The target is ARAD1C25916p, a protein from Saccharomycetales.

Target sequence: MTNDLQYQFSVTVPFETSRQANIALKSLDPDPELKPDQLNKVLSVKGNDLCATFSAVTDRTLRVGVNSFFDNLNLVVECMDQLDTVRG

Starting nanobody, numbered sequentially along its chain: QVQLQESGGGLVQPGGSLRLSCAASGSSFSSYNMGWYRQPPGKQREWVATILSVGLAFYADSVKGRFAISRDNAKNTVYLQMNDLKPEDTAVYYCNAFNLRGESWGQGTQVTVSS

The two are predicted to dock like this:
């Protein structure tokens, strides 16, 4: 197994408010003590944006991790849209 | 499992535009996140853009402001509008579909940007 996290990906997810971005961060953030030798994921909020960076030992490991993030983000955004619909 | 077929590739001059299409066959298109990757000659495949089933779109830094991904769930199709094309955009472009159940790829369409 390699210990070199050469494959990297980053994405910025804009929200309408920093509150939404922080809720998304809390829902999507990994356990901070879990930094596997094969995939590292770092999430942070800057203003209204959720910033995500990924590093992985292989392109395939990176893509699996990034796809999982997108699937989970999709669910989080659906939940937020449902709450906004109730308020609207 | 979903099957994907790209179209719309071709030869274009620098500064030009192309619109790629990716037609999906199979059930549950609306439940998939869709994306585009590209493989330049002699290089590894790289991510270009993703559009989630909820409609949010994300782009690689190298294409932001020039490319736009969109989807039409009624037509089971995802699009990549490519504007201000540059020679470095020359690649085989692959359509990708993924969700919790799995991932599918198209066969690719060639885009060549040459003066």
């Amino acid at each position: 197994m390699t210990n070199d996290l050469q494959y990297q990906f980053s994405v910025t997810v804009p929200f309408e408010t920093s509150r939404q971005a922080n809720i998304a961060l809390k829902s999507l953030d990994p356990d901070p003590e879990l930094k596997p030798d094969q995939l590292n994921k770092v999430l942070s909020v800057k203003g209204n944006d959720l910033c995500a960076t990924f590093s992985a030992v292989t392109d395939r490991t990176l893509r699996v991790g990034v796809n999982s993030f997108f699937d989970n983000l999709n669910l989080v955004v659906e939940c937020m849209d449902q709450l906004d619909t109730v308020r609207g | 499992q979903v099957q994907l077929q790209e179209s719309g590739g071709g030869l274009v001059q620098p500064g030009g535009s192309l619109r790629l299409s990716c037609a999906a066959s199979g059930s549950s298109f609306s439940s998939y996140n869709m994306g585009w990757y590209r493989q330049p000659p002699g290089k590894q495949r790289e991510w270009v853009a993703t559009i989630l089933s909820v409609g949010l779109a994300f782009y690689a830094d190298s294409v932001k402001g020039r490319f736009a991904i969109s989807r039409d769930n009624a037509k089971n199709t995802v699009y990549l509008q490519m504007n201000d094309l540059k020679p470095e955009d020359t690649a085989v472009y692959y359509c990708n579909a993924f969700n919790l159940r799995g991932e599918s790829w198209g066969q690719g369409t060639q885009v060549t940007v040459s003066s």

All structures and outcomes here are computed, so every change in binding is a prediction and none is a measurement.

Trial 1 introduces F98A in the binder's CDR3 and is predicted to strengthen binding. Phe98 lies against Asn67 and Phe70 on the target's helical face, whereas alanine reaches only Asn67. Elsewhere in the binder, Asn33 gains a hydrogen bond to target Asn74, Ser53 loses its backbone hydrogen bond to that residue, and Leu56 leaves target Val77. The ring's contact with Phe70 appears dispensable, and a large, wholly nonpolar group may be a poor match for this partly polar site. The Ala98 design becomes the incumbent, the design against which new changes are compared.

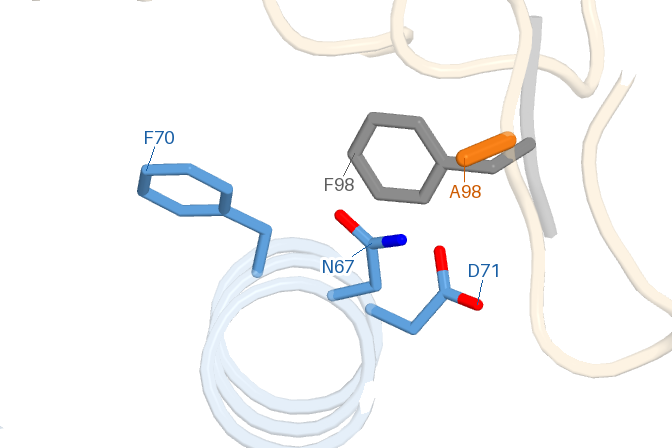
F98A beside target Asn67, Phe70 and Asp71, with the old side chain in gray, the new one in orange and the target's residues in blue. Throughout, dashed lines are the polar contacts of just the one model drawn; the text goes by what most predictions agree on, which may be fewer bonds.

In trial 2, the CDR2 change S53I scores far below the incumbent. Ser53 forms a hydrogen bond with target Asn74, and with isoleucine in its place the binder can no longer be positioned reliably. Isoleucine has no hydroxyl and brings a branched hydrocarbon up to a polar amide, so lost hydrogen bonding and crowding are both plausible causes. Serine is retained.

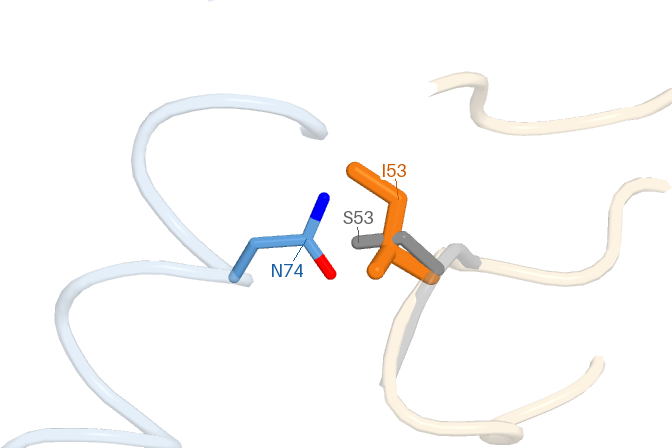
S53I next to target Asn74, with the variant laid onto the earlier design's pose.

Trial 3 makes the CDR3 change L100P and comes out behind in the prediction. Leu100 both rests against target Asp71 and hydrogen-bonds to it through the backbone. Proline keeps the contact but loses the bond, while binder Leu56 returns to target Val77. Because proline lacks an amide hydrogen and restricts the backbone, it may keep the loop from settling well against Asp71. The change is dropped.

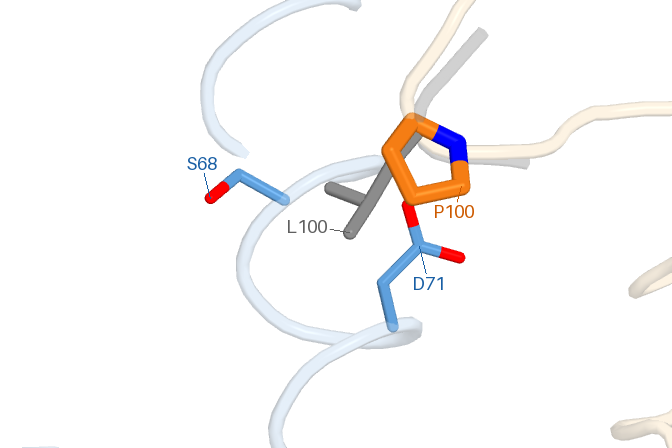
L100P with target Ser68 and Asp71.

Trial 4 combines L52Y and V54F in CDR2, for a large predicted loss. In the incumbent, Leu52 sits against target Phe70 and Leu73. Val54 touches target Asn74, Val77 and Glu78, and its backbone hydrogen-bonds to Asn74. The variant yields no dependable structure of the complex. Aromatic rings may be too bulky for a loop lying so close to the helix, although the two changes cannot be judged separately. Neither is kept.

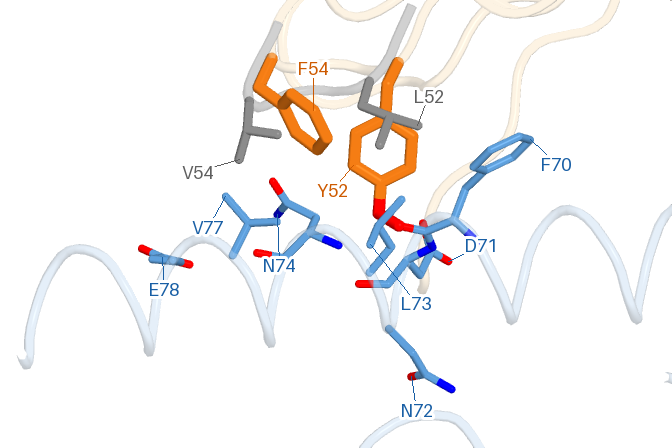
L52Y and V54F along the target stretch from Phe70 to Glu78.

L52Q alone, in trial 5, is predicted to bind much worse than the incumbent. The leucine's contacts with target Phe70 and Leu73 are hydrophobic, and the glutamine variant has no convincing binding mode. Glutamine is not much larger than leucine, which points to polarity as the difficulty: an amide buried against these side chains would give up water without finding good partners. Leu52 stays.

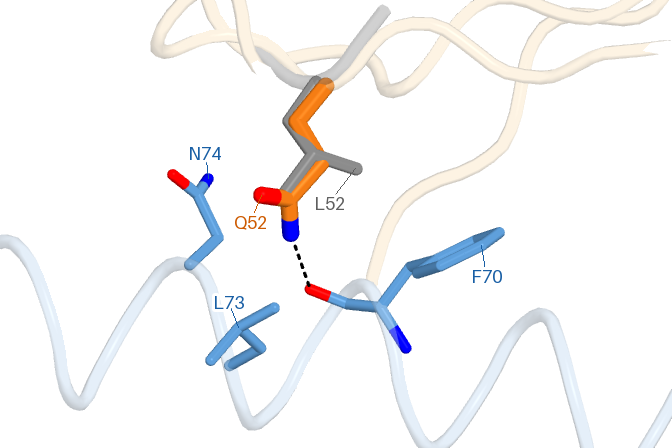
L52Q facing target Phe70, Leu73 and Asn74.

With N99Y in CDR3, trial 6 scores far below the incumbent. Asn99 only grazes target Asp71, and tyrosine makes no persistent contact with the target. The neighbouring Leu100, however, loses both its backbone hydrogen bond and its other contact with Asp71, while binder Leu56 regains target Val77. The effect therefore seems indirect, with the ring perhaps altering the shape of the loop. The change is discarded.

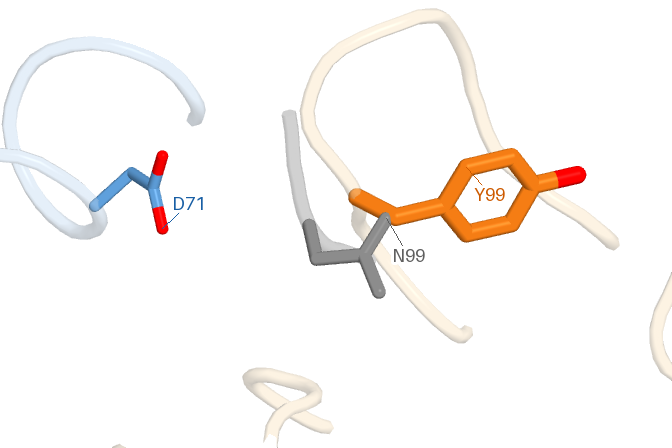
N99Y near target Asp71.

Trial 7 tests V54L, which is predicted to weaken binding. Leucine still touches target Asn74 and Glu78, but the valine's contact with Val77 and its backbone hydrogen bond to Asn74 are gone. Binder Leu56 picks up Val77, apparently without making up the difference. Compact valine probably lets the loop lie against the helix in a way that the longer leucine does not, and it remains in the incumbent.

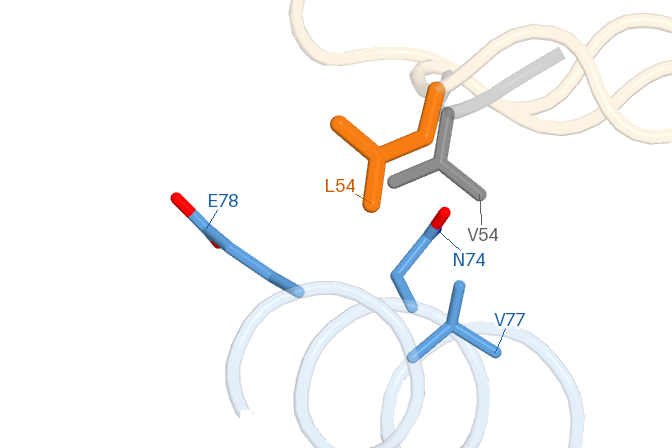
V54L with target Asn74, Val77 and Glu78.

Trial 8 pairs N33M in CDR1 with L52H in CDR2 and comes out far behind in the prediction. Asn33 hydrogen-bonds to target Asp71 and Asn74, and Leu52 covers target Phe70 and Leu73. No trustworthy arrangement of the complex emerges for the variant. The pair puts a nonpolar side chain at a polar site and a polar one at a nonpolar site, and either mismatch could be responsible. Both changes are set aside.

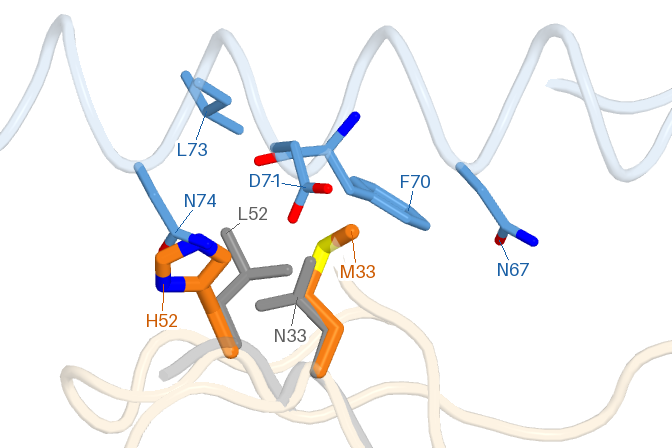
N33M and L52H around target Phe70, Asp71, Leu73 and Asn74, with the variant laid onto the earlier design's pose.

In trial 9, T50F in CDR2 and A98H in CDR3 together give a large predicted loss. Phe50 touches target Phe70, as threonine does. His98 keeps the alanine's contact with target Asn67 and adds hydrogen bonds to Asn67 and Asp71. Against this, binder Asn33 loses its hydrogen bond to target Asn74, and binder Leu100 its backbone bond to Asp71. The contacts do not readily explain so large a loss, though the enlarged side chains may crowd the space around Phe70. The incumbent stands.

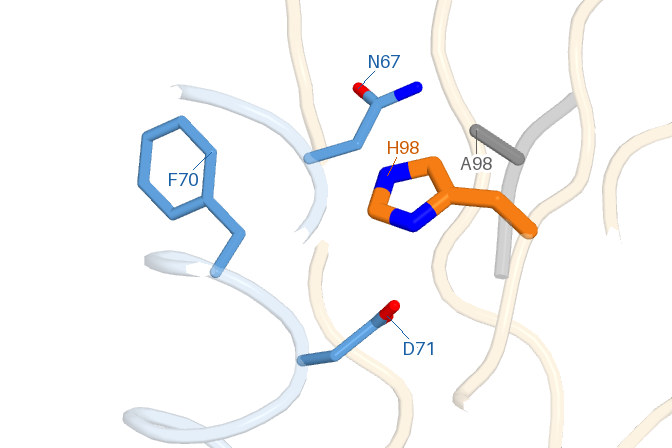
A98H with target Asn67, Phe70 and Asp71.

The CDR2 changes T50W and F58H, in trial 10, are predicted to weaken binding greatly. Thr50 touches target Phe70, while Phe58 spans a hydrophobic patch formed by the target's strand residues Val11 and Val13 and helix residues Phe70 and Leu73. The variant's placement is too uncertain to assign contacts. Tryptophan may overfill the space at position 50, and histidine may be too polar for the patch, but the trial cannot distinguish these effects. Neither change is adopted.

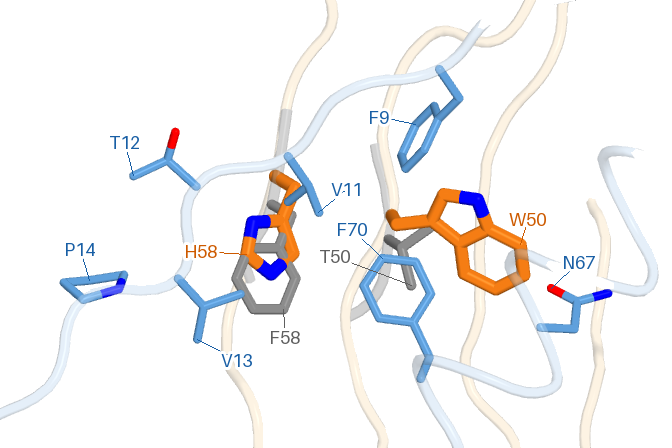
T50W and F58H among target Phe9, Val11, Val13, Asn67 and Phe70.

Trial 11 joins N33L to L100F and is predicted to bind far worse. Both original residues engage target Asp71, Asn33 by a hydrogen bond and Leu100 by close contact and a backbone bond, and Asn33 also bonds to target Asn74. The variant is not docked with any confidence. Leucine cannot replace the amide's hydrogen bonds, and a rigid ring at position 100 may add to the problem. The incumbent is unchanged.

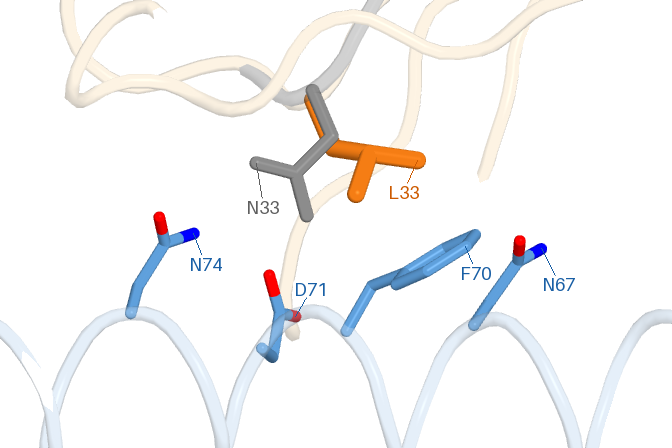
N33L with target Asn67, Phe70, Asp71 and Asn74, the variant being laid onto the earlier design's pose.

Trial 12, combining N33L with A98K, scores far below the incumbent. The amide that bonds to target Asp71 and Asn74 is again removed, and a long, charged side chain replaces the alanine beside target Asn67. No reliable complex results. Lysine might in principle pair with Asp71, but it could also be cramped or repelled by target Arg63. Its own effect cannot be separated from that of Leu33, and both are rejected.

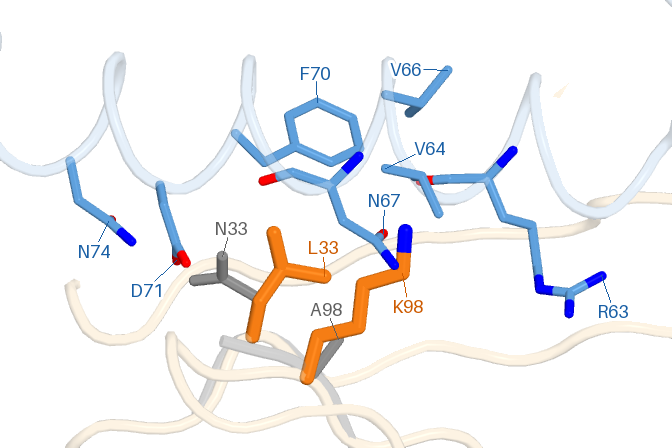
N33L and A98K along the target stretch from Arg63 to Asn74, with the variant laid onto the earlier design's pose.

In trial 13, V54N with N99R comes out behind in the prediction. Asn54 touches and hydrogen-bonds to target Asn74, but lacks the valine's backbone bond and its contacts with Val77 and Glu78. Arg99, despite its positive charge, only brushes target Asp71, as asparagine does. Binder Leu56 again meets target Val77. The reduced coverage at position 54 resembles that seen with leucine and may account for the loss, though arginine could contribute. The pair is not carried forward.

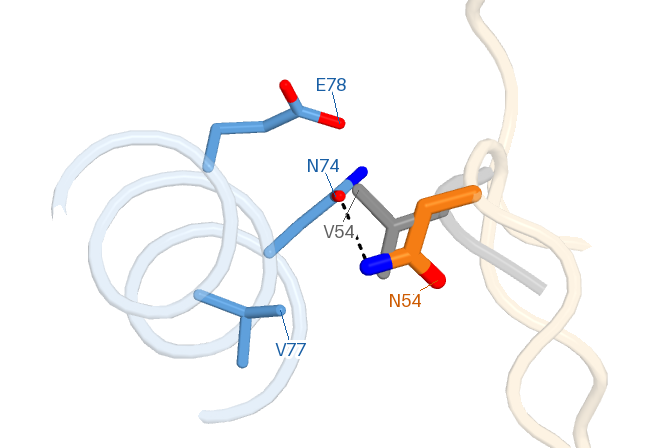
V54N with target Asn74, Val77 and Glu78.

Trial 14 introduces N33A and N99H, which bring a large predicted loss. Alanine cannot make the hydrogen bonds from position 33 to target Asp71 and Asn74, and histidine replaces a residue with only marginal contact to Asp71. The binder's position again becomes uncertain. Since small and large nonpolar replacements of Asn33 fare alike, the missing amide is a likely common cause, although each is accompanied by another change. The incumbent keeps both asparagines.

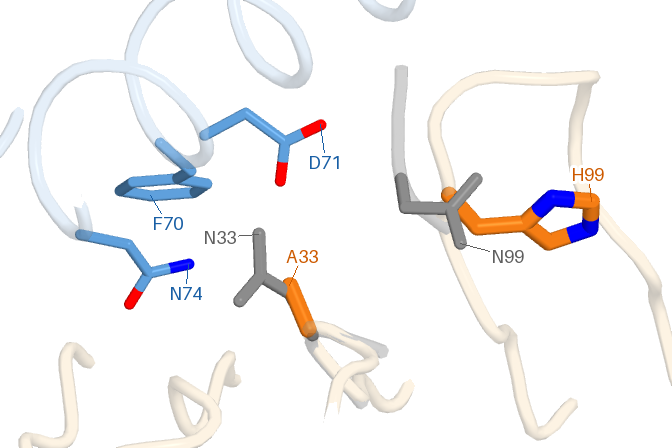
N33A and N99H near target Phe70, Asp71 and Asn74, with the variant laid onto the earlier design's pose.

Trial 15 combines A98H and L100M in CDR3 and comes out ahead in the prediction. His98 preserves the contact with target Asn67 and adds hydrogen bonds to Asn67 and Asp71. Met100 touches target Asp71 and Asn72 but lacks the leucine's backbone bond, which is evidently not essential. Binder Asn33 now rests against target Asn74 without hydrogen-bonding to it, Ser53 recovers its backbone bond to Asn74, and Leu56 touches target Val77.

Histidine plausibly suits the polar residues here, and flexible methionine may follow the helix surface further, but neither can be credited alone. The result also suggests that T50F is the main liability in trial 9, where His98 makes the same contacts. This variant becomes the incumbent.

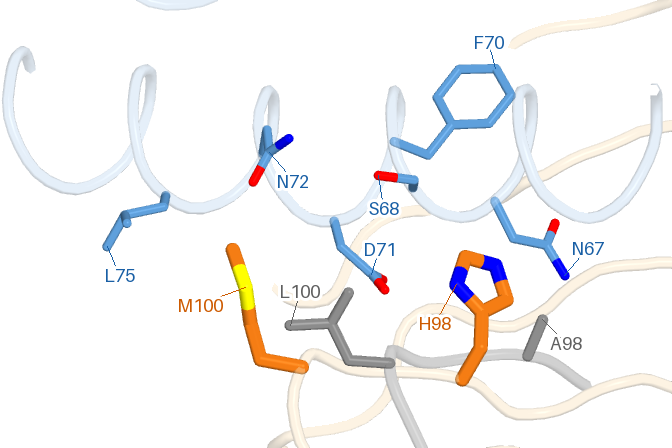
A98H and L100M with target Asn67, Phe70, Asp71, Asn72 and Leu75.

With F58L in CDR2 and G102S in CDR3, trial 16 scores above the new incumbent. Leu58 retains the phenylalanine's contacts with target Val11, Val13 and Phe70 but not Leu73, and the binder's framework residue Trp47 gains contact with Val11. Neither glycine nor serine at position 102 touches the target consistently. Binder Asn33 loses contact with target Asn74, Leu56 leaves target Val77, and His98 loses its hydrogen bond to target Asn67.

These contacts do not clearly explain the predicted gain. The smaller leucine may let Trp47 approach the strand, or serine may steady CDR3. Both changes are carried forward.

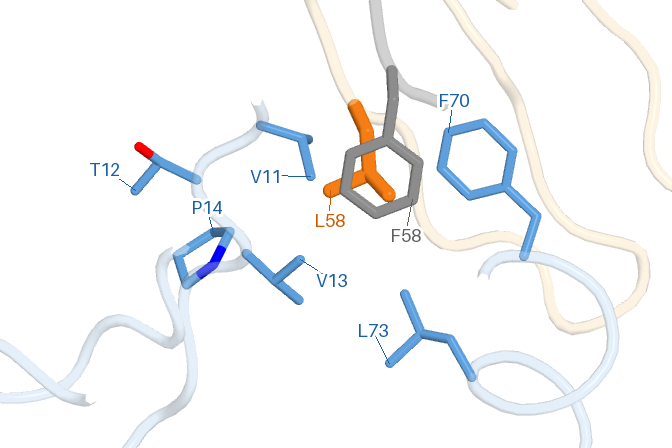
F58L with target Val11, Val13, Phe70 and Leu73.

The best design overall is that of trial 16, which differs from the start by F58L, F98H, L100M and G102S. It is predicted to bind far better than the starting nanobody, and its interface is modelled with confidence.

Final sequence: QVQLQESGGGLVQPGGSLRLSCAASGSSFSSYNMGWYRQPPGKQREWVATILSVGLALYADSVKGRFAISRDNAKNTVYLQMNDLKPEDTAVYYCNAHNMRSESWGQGTQVTVSS

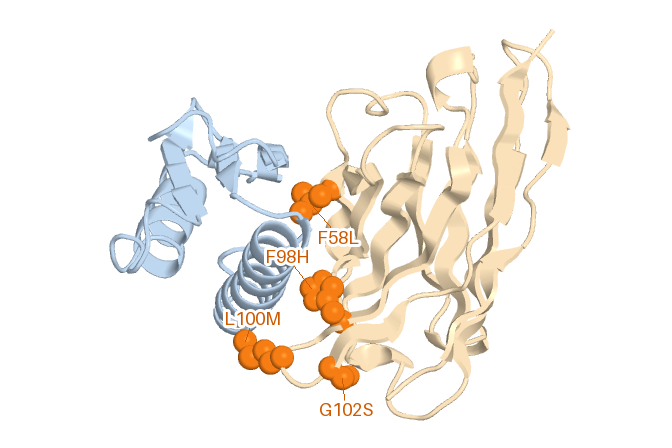
The whole final complex, with the target in pale blue, the binder in pale orange and the side chains that differ from the start as orange spheres.

The predictions favor a binder that covers the target's hydrophobic patch with closely fitting, mostly nonpolar side chains. Target Phe70 is central, met by binder Trp47, Thr50, Leu52 and Leu58. Leu52 extends this cover to target Leu73, while Trp47 and Leu58 between them reach Phe9, Val11 and Val13 on the strand. Compact Val54 suits the helix at target Val77 and Glu78.

Beside the patch, the predictions favor hydrogen-bonding partners. Binder Asn33 and His98 bond to target Asp71, the backbone of Ser53 and Val54 bonds to target Asn74, and Glu103 bonds to target Asn67. Flexible Met100 lies over target Asp71 and Leu75 in the final model. The framework adds contacts that the trials do not test: Gln44 with target Tyr7, Trp105 with target Arg63, and a salt bridge from Arg45 to target Asp59, although Arg45 also sits near the like-charged Arg63.

On the evidence of single changes, the predictions disfavor glutamine at binder position 52, isoleucine at 53, leucine at 54, phenylalanine at 98, tyrosine at 99 and proline at 100. Paired changes suggest, less firmly, keeping the amide at 33 and avoiding aromatic rings at 50, 52 and 54. Throughout, the computed outcomes favor matching the size and polarity of each site over simply adding bulk.